Designing an antibody Fv against the NEAT domain of Listeria monocytogenes hemin/hemoglobin-binding protein 1

The starting design is an antibody Fv: VH: EVQLVQSGAEVKKPGESLKISCKGSGYTSPDRFIGWVRQMPGKGLEWMGYINLDDSETRYSEKFKVQVTISADKSISTAYLQWSSLKASDTAMYYCARRGETLGVLQVLAVWGQGTLVTVSS VL: DIVMTQTPLSLSVTPGQPASISCRSSQSYVDKNGYTQLHWYLQKPGQSPQLLIYEVSNRFSGVPDRFSGSGSGTDFTLKISRVEAEDVGVYYCMQKVKTLRTFGQGTKVEIK

Its target is this NEAT domain: LKDGTYSVDYTVIQGDSDSASMANDYFDKPATVTVNGGKSTVSLQVNHSKWITGLWVEGNAVSVTSKNASSDTRKVSFPVSTLSNPVNAKIKVDIDDDDLNYHHEYQIKLRFDEGSAKAL

This is the structural model for those sequences.
Amino acid sequence: LKDGTYSVDYTVIQGDSDSASMANDYFDKPATVTVNGGKSTVSLQVNHSKWITGLWVEGNAVSVTSKNASSDTRKVSFPVSTLSNPVNAKIKVDIDDDDLNYHHEYQIKLRFDEGSAKAL
Amino acid sequence: EVQLVQSGAEVKKPGESLKISCKGSGYTSPDRFIGWVRQMPGKGLEWMGYINLDDSETRYSEKFKVQVTISADKSISTAYLQWSSLKASDTAMYYCARRGETLGVLQVLAVWGQGTLVTVSS
Amino acid sequence: DIVMTQTPLSLSVTPGQPASISCRSSQSYVDKNGYTQLHWYLQKPGQSPQLLIYEVSNRFSGVPDRFSGSGSGTDFTLKISRVEAEDVGVYYCMQKVKTLRTFGQGTKVEIK
Repeated sequence: LKDGTYSVDYTVIQGDSDSASMANDYFDKPATVTVNGGKSTVSLQVNHSKWITGLWVEGNAVSVTSKNASSDTRKVSFPVSTLSNPVNAKIKVDIDDDDLNYHHEYQIKLRFDEGSAKAL
Repeated sequence: EVQLVQSGAEVKKPGESLKISCKGSGYTSPDRFIGWVRQMPGKGLEWMGYINLDDSETRYSEKFKVQVTISADKSISTAYLQWSSLKASDTAMYYCARRGETLGVLQVLAVWGQGTLVTVSS
Repeated sequence: DIVMTQTPLSLSVTPGQPASISCRSSQSYVDKNGYTQLHWYLQKPGQSPQLLIYEVSNRFSGVPDRFSGSGSGTDFTLKISRVEAEDVGVYYCMQKVKTLRTFGQGTKVEIK
């Protein structure tokens, strides 16, 4: 992609297969991708923000760029080494509720659809 | 492909005992909650209670807590709904349901069994 | 004890026209995570219930965008922008308050 800012569709897939991850619903689509000097930076929104207690892309914690407490969302930003292949990531989910006690960490990948890229 | 498969329809007489089953398969999430819902003929849905197969935590809605027993066999991923002495008023469709497999619906009854029709008549 | 009241109880709709179903709870509730656990189900004739809308306004996977949910507090609404033949059935709202789940009495939607 040329330098610029794009709307890009993506899917969150399992760390060990091409099937959608159970975490995929937490990631709002599309993502925003900024290309500058051949380097790609992804910005996207996650929902159920209180439940996502960790998010790492290619081994690095994502940067939180904004939060919306009323919708329980946050926007995150992170560099990616490529848009052509699935990008390794990890997510930590912690939920405590009256009949749900859920504490799990998942290996995931972010699979971007470069063909969906639309200049913004 | 998460599935809940329930045992077949039952025709019983008042005073008889009955145990119906709900077997889960194809889970991708570690959640093992199974809830039960009654639907009397021509009526709406009623929450009965649940069991978590991991620790046997069981809760009943107040209406049903002395009328039925909810139990499970974790080794075969199966929950049970049981009556010691059926009444004609127990005639209904009984559904099992579990919470969703994706993280957005982990608190929500998203997967339902096909139902078990129980008919109690003399 | 929570009472969920749906109106109307029955609705006859010309194909392609909108439908609106109201659900009122006797108790306002927001869970410890800040979510309103108000969900909508459709039971088509002869079938098990299926999830349509969760947490007031989120469409479940595979649910067409003609379905929308809204509301807050004790008042909630399900809308179908253009009713199709496949939308026939009984619609239930359900509120989760702590561990208790309470369904509305149902709204039967028919094509006239």

Numbering is sequential along each chain. Heavy-chain CDR3 lies against target M22, Y26 and Y102, and light-chain CDR1 against target H48 and W51. Basic residues from both chains meet the target's acidic stretch, D96 to D99.

All structures and binding effects here are computed predictions, not measurements. Each mutant is compared with the parent sequence, the best design so far, and its mutations are kept only where stated.

1. Problem: What do heavy-chain L103->E and light-chain N33->Y and K96->R do? Solution: Predicted binding is essentially unchanged. Heavy-chain E103 gives up leucine's packing with target M22, A23, V93 and Y102, and hydrogen-bonds to target H48 beside like-charged D25. Light-chain Y33 adds packing with target K50 and I95, while light-chain R96 keeps both salt bridges. Gains and losses may cancel.

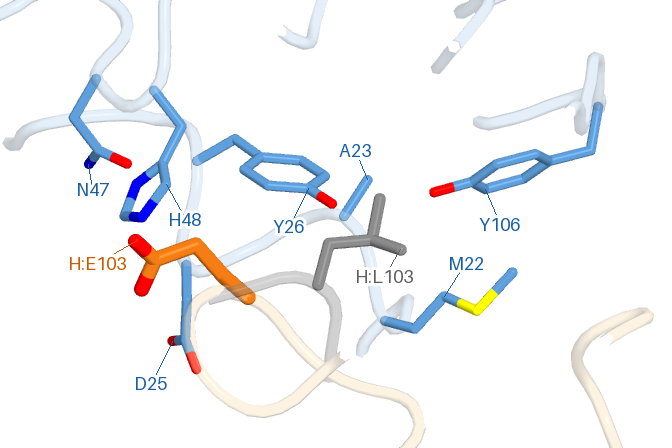
Heavy-chain L103->E, old side chain gray and new orange, with target residues including M22, D25 and H48 in blue. Dashes in these pictures mark polar contacts in a single prediction; the text goes by what most predictions agree on, which may be fewer bonds.

2. Problem: How does heavy-chain G104->K fare with light-chain N33->Y? Solution: The mutant ranks higher and becomes the parent sequence. Heavy-chain K104 rests against target D25 and H48, where glycine offered little. Light-chain Y33 keeps asparagine's hydrogen bonds and extends its packing from target W51 to K50, I95 and D96. Either larger side chain could help by covering more surface.

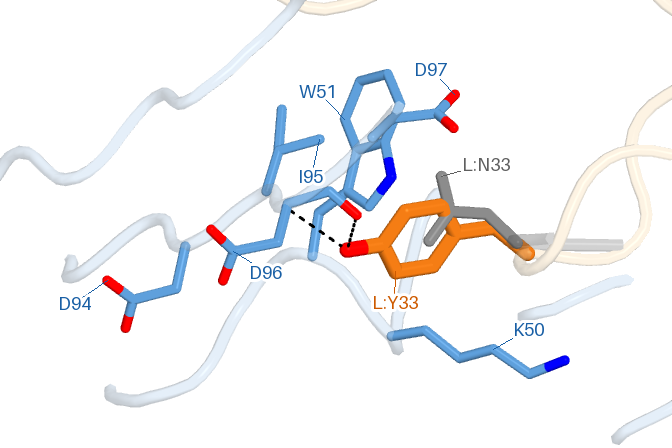
Light-chain N33->Y with target K50, W51, I95 and D96.

3. Problem: What follows from heavy-chain S29->F and light-chain K32->T? Solution: Predicted binding is weaker. Heavy-chain F29 gains packing with target M22, Y102 and Y106, but heavy-chain P30 loses target Y102. Light-chain T32 trades a hydrogen bond to the target D96 backbone for one to D97. The new ring may unsettle its neighbours.

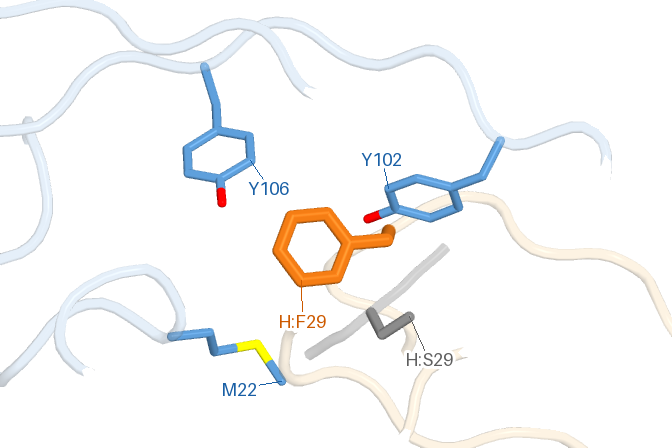
Heavy-chain S29->F with target M22, Y102 and Y106.

4. Problem: What about heavy-chain L103->W and Q107->F? Solution: The mutant ranks slightly lower. Both rings reach more nonpolar surface, but tryptophan loses the backbone hydrogen bond to target M22 while gaining a bond to Y102, and phenylalanine cannot keep glutamine's bond to target D97. Extra packing apparently does not quite compensate.

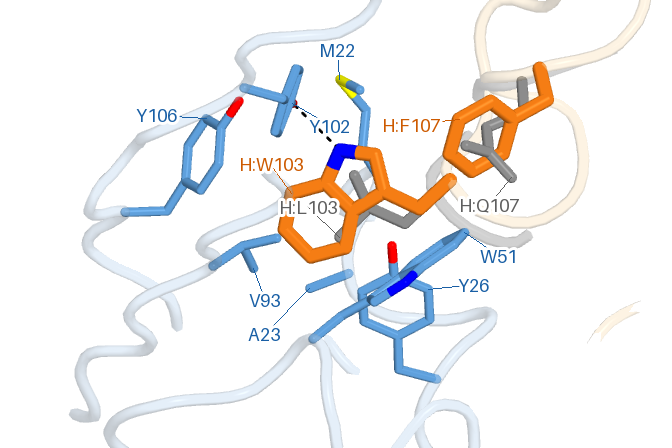
Heavy-chain L103->W and Q107->F with target M22, W51 and Y102.

5. Problem: How do heavy-chain F33->E and L103->E affect the complex? Solution: They are predicted to destabilize it. Heavy-chain E103 hydrogen-bonds to target Y26, Y102 and Y106, but heavy-chain E33 replaces packing against target D99 with a nearby like charge. Repulsion there, or the cost of burying a carboxylate, may outweigh the new bonds.

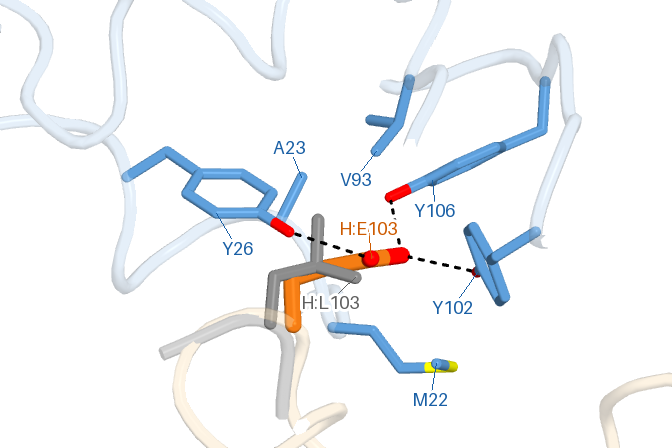
Heavy-chain L103->E with target M22, Y26, Y102 and Y106.

6. Problem: What do heavy-chain K104->Y and Q107->R do with light-chain K96->R? Solution: The mutant ranks about the same. Heavy-chain Y104 keeps lysine's packing and hydrogen-bonds to target D25 and N47. Heavy-chain R107 turns a hydrogen bond with target D97 into a salt bridge, and light-chain R96 switches its bridge from target D99 to D97. These seem roughly even exchanges.

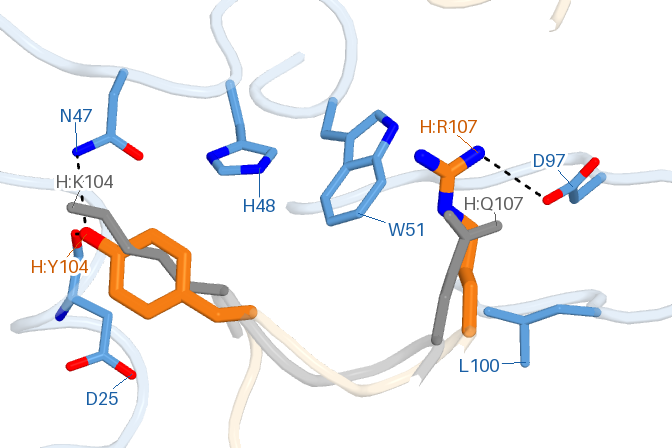
Heavy-chain K104->Y and Q107->R with target D25, N47 and D97.

7. Problem: What about heavy-chain T102->D and L103->G? Solution: Predicted binding is stronger, and both mutations join the parent sequence. Glycine sheds leucine's packing but keeps the backbone hydrogen bond to target M22 and regains one to Y26. Aspartate loses threonine's bond to target D25 and puts a like charge nearby. The contacts explain this poorly; perhaps glycine's flexibility lets the loop settle better.

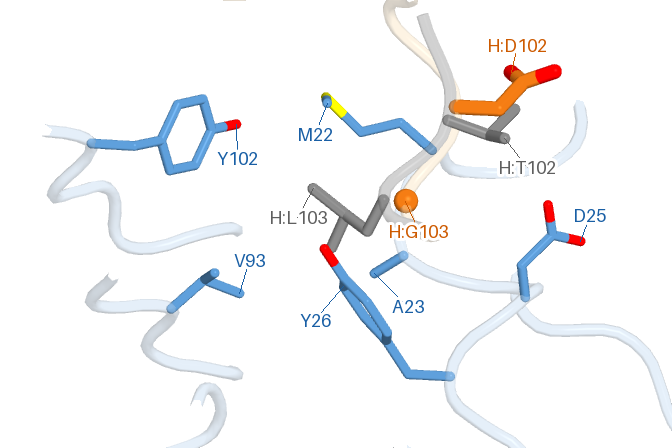
Heavy-chain T102->D and L103->G with target M22, D25 and Y26.

8. Problem: How do light-chain K32->S and Y35->S fare? Solution: They are expected to reduce affinity slightly. Light-chain S32 loses the hydrogen bond to the target D96 backbone, and light-chain S35 loses tyrosine's contacts with target H48 and D72. Serine is probably too short to reach.

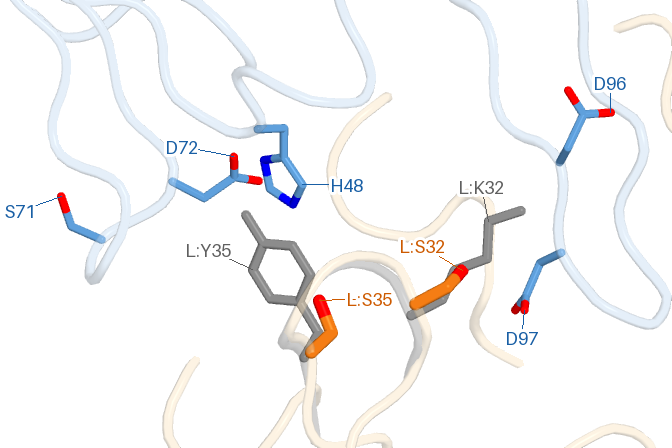
Light-chain K32->S and Y35->S with target H48, D72 and D96.

9. Problem: What follows from light-chain Y33->L and Y35->F? Solution: Predicted binding is much weaker. Leucine touches target K50 and W51 but lets go of I95 through D97, including the D96 hydrogen bond. Phenylalanine, lacking a hydroxyl, loses the bond to target D72 and leans on W51 instead. Both losses may contribute.

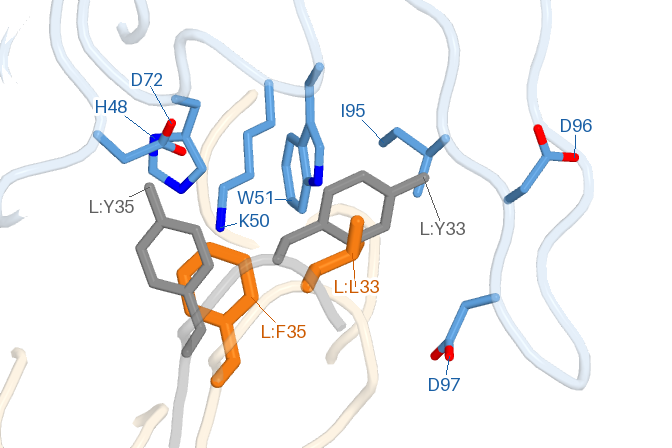
Light-chain Y33->L and Y35->F with target W51, D72 and D96.

10. Problem: What do heavy-chain R99->L and light-chain R101->K do? Solution: The mutant ranks far lower. Leucine forfeits arginine's salt bridge and hydrogen bond to target D99 and its packing with L100, and the Fv shifts position. Light-chain K101 still pairs with target D99, making the heavy-chain mutation the likelier cause, though it is not tested alone.

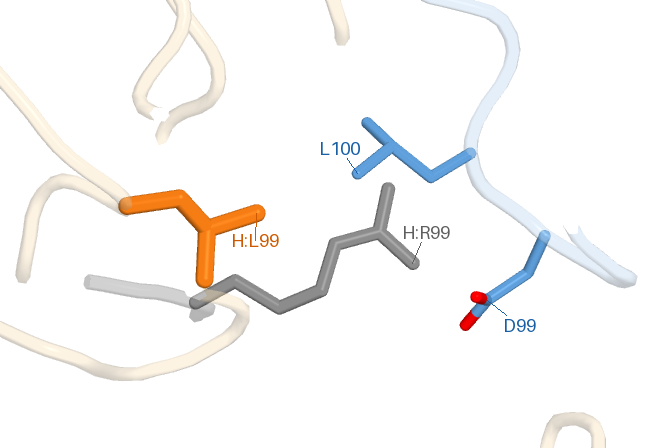
Heavy-chain R99->L with target D99 and L100.

11. Problem: How does heavy-chain E101->Y fare with light-chain K98->R? Solution: Predicted binding is about unchanged. Tyrosine lies against target M22, which glutamate only grazed, and arginine adds a salt bridge to target D98. Heavy-chain G103 loses its backbone bond to target M22, possibly offsetting these gains.

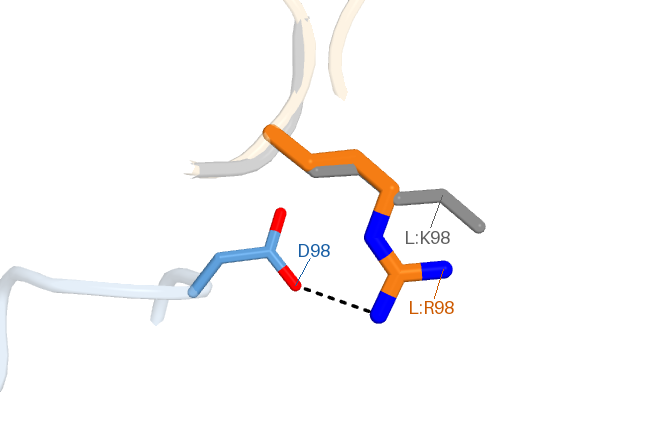
Light-chain K98->R with target D98.

12. Problem: What about heavy-chain L106->Y and light-chain K32->Y? Solution: Predicted binding is greatly reduced. Heavy-chain Y106 keeps target M22 and I95 but loses Y102, and light-chain Y32 loses the bond to target D96. The bond between heavy-chain G103 and target M22 also disappears, suggesting that the added bulk displaces the loop.

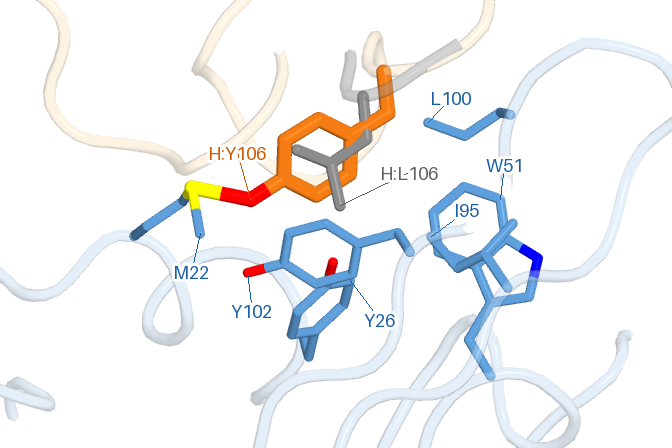
Heavy-chain L106->Y with target M22, I95 and Y102.

13. Problem: How do heavy-chain E101->P and light-chain Y33->L affect the complex? Solution: They are predicted to destabilize it. Proline, like glutamate, only brushes target M22, but may constrain the loop. Leucine loses tyrosine's packing with target W51 and its bond to D96. Both mutants carrying this leucine rank lower, hinting that the tyrosine matters.

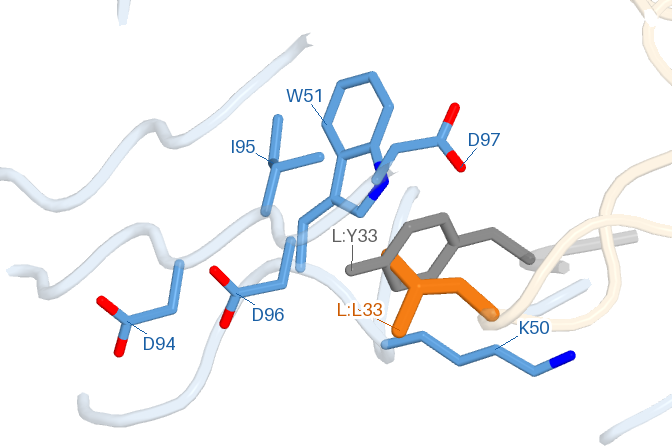
Light-chain Y33->L with target K50, W51, I95 and D96.

14. Problem: What follows from heavy-chain V105->L and light-chain Y35->H and K98->R? Solution: Predicted binding is slightly improved, and this becomes the parent sequence. Histidine preserves tyrosine's contact with target H48 and hydrogen bond to D72, and adds packing with W51. Arginine again bridges to target D98, while leucine only skims target D25, which valine did not steadily reach. No single mutation can be credited.

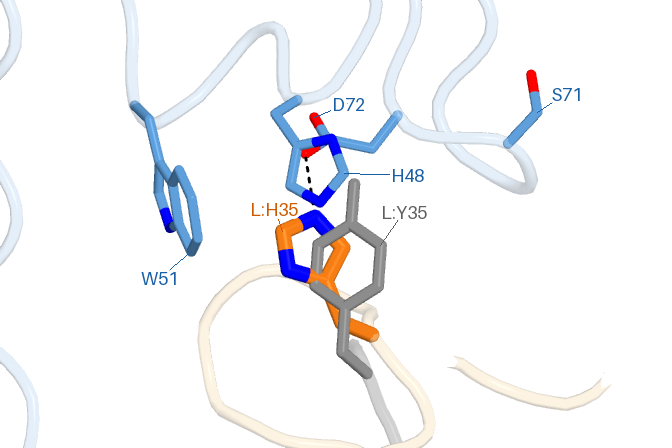
Light-chain Y35->H with target H48, W51 and D72.

The best design carries heavy-chain T102->D, L103->G, G104->K and V105->L, with light-chain N33->Y, Y35->H and K98->R. It ranks far higher than the start, with moderate confidence in its predicted interface.

Its sequence is: VH: EVQLVQSGAEVKKPGESLKISCKGSGYTSPDRFIGWVRQMPGKGLEWMGYINLDDSETRYSEKFKVQVTISADKSISTAYLQWSSLKASDTAMYYCARRGEDGKLLQVLAVWGQGTLVTVSS VL: DIVMTQTPLSLSVTPGQPASISCRSSQSYVDKYGHTQLHWYLQKPGQSPQLLIYEVSNRFSGVPDRFSGSGSGTDFTLKISRVEAEDVGVYYCMQKVRTLRTFGQGTKVEIK

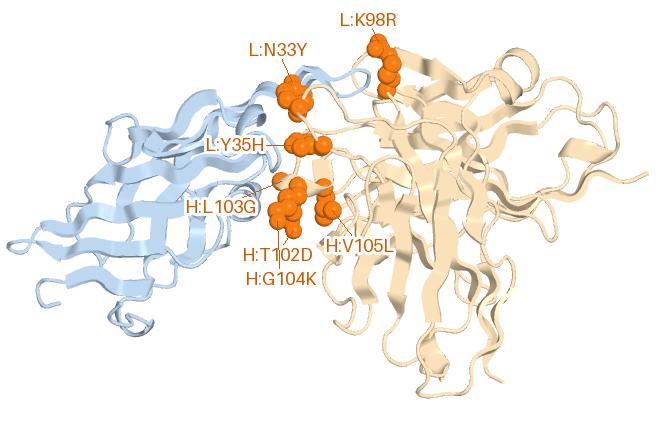
The final complex, target pale blue and binder pale orange, with mutated side chains as orange spheres.

Against this target, the predictions favor positive charge facing target D97 to D99, supplied by heavy-chain R99 and light-chain K96, R98 and R101. On the light chain, they favor tyrosine at 33 across target W51 and I95, lysine at 32 reaching the target D96 backbone, and a hydrogen-bonding ring at 35 for target D72. On the heavy chain, they favor glycine at 103, paired with aspartate at 102, with the glycine backbone bonded to target M22 and Y26. That loop also suits a large side chain at 104, leucine at 106, and a donor at 107 for target D97.

The predictions disfavor leucine at heavy-chain 99 or light-chain 33, an acid at heavy-chain 33, aromatic bulk at heavy-chain 29 or 106, and losing the bond to target D72. Because every mutant combines mutations, these preferences remain inferences.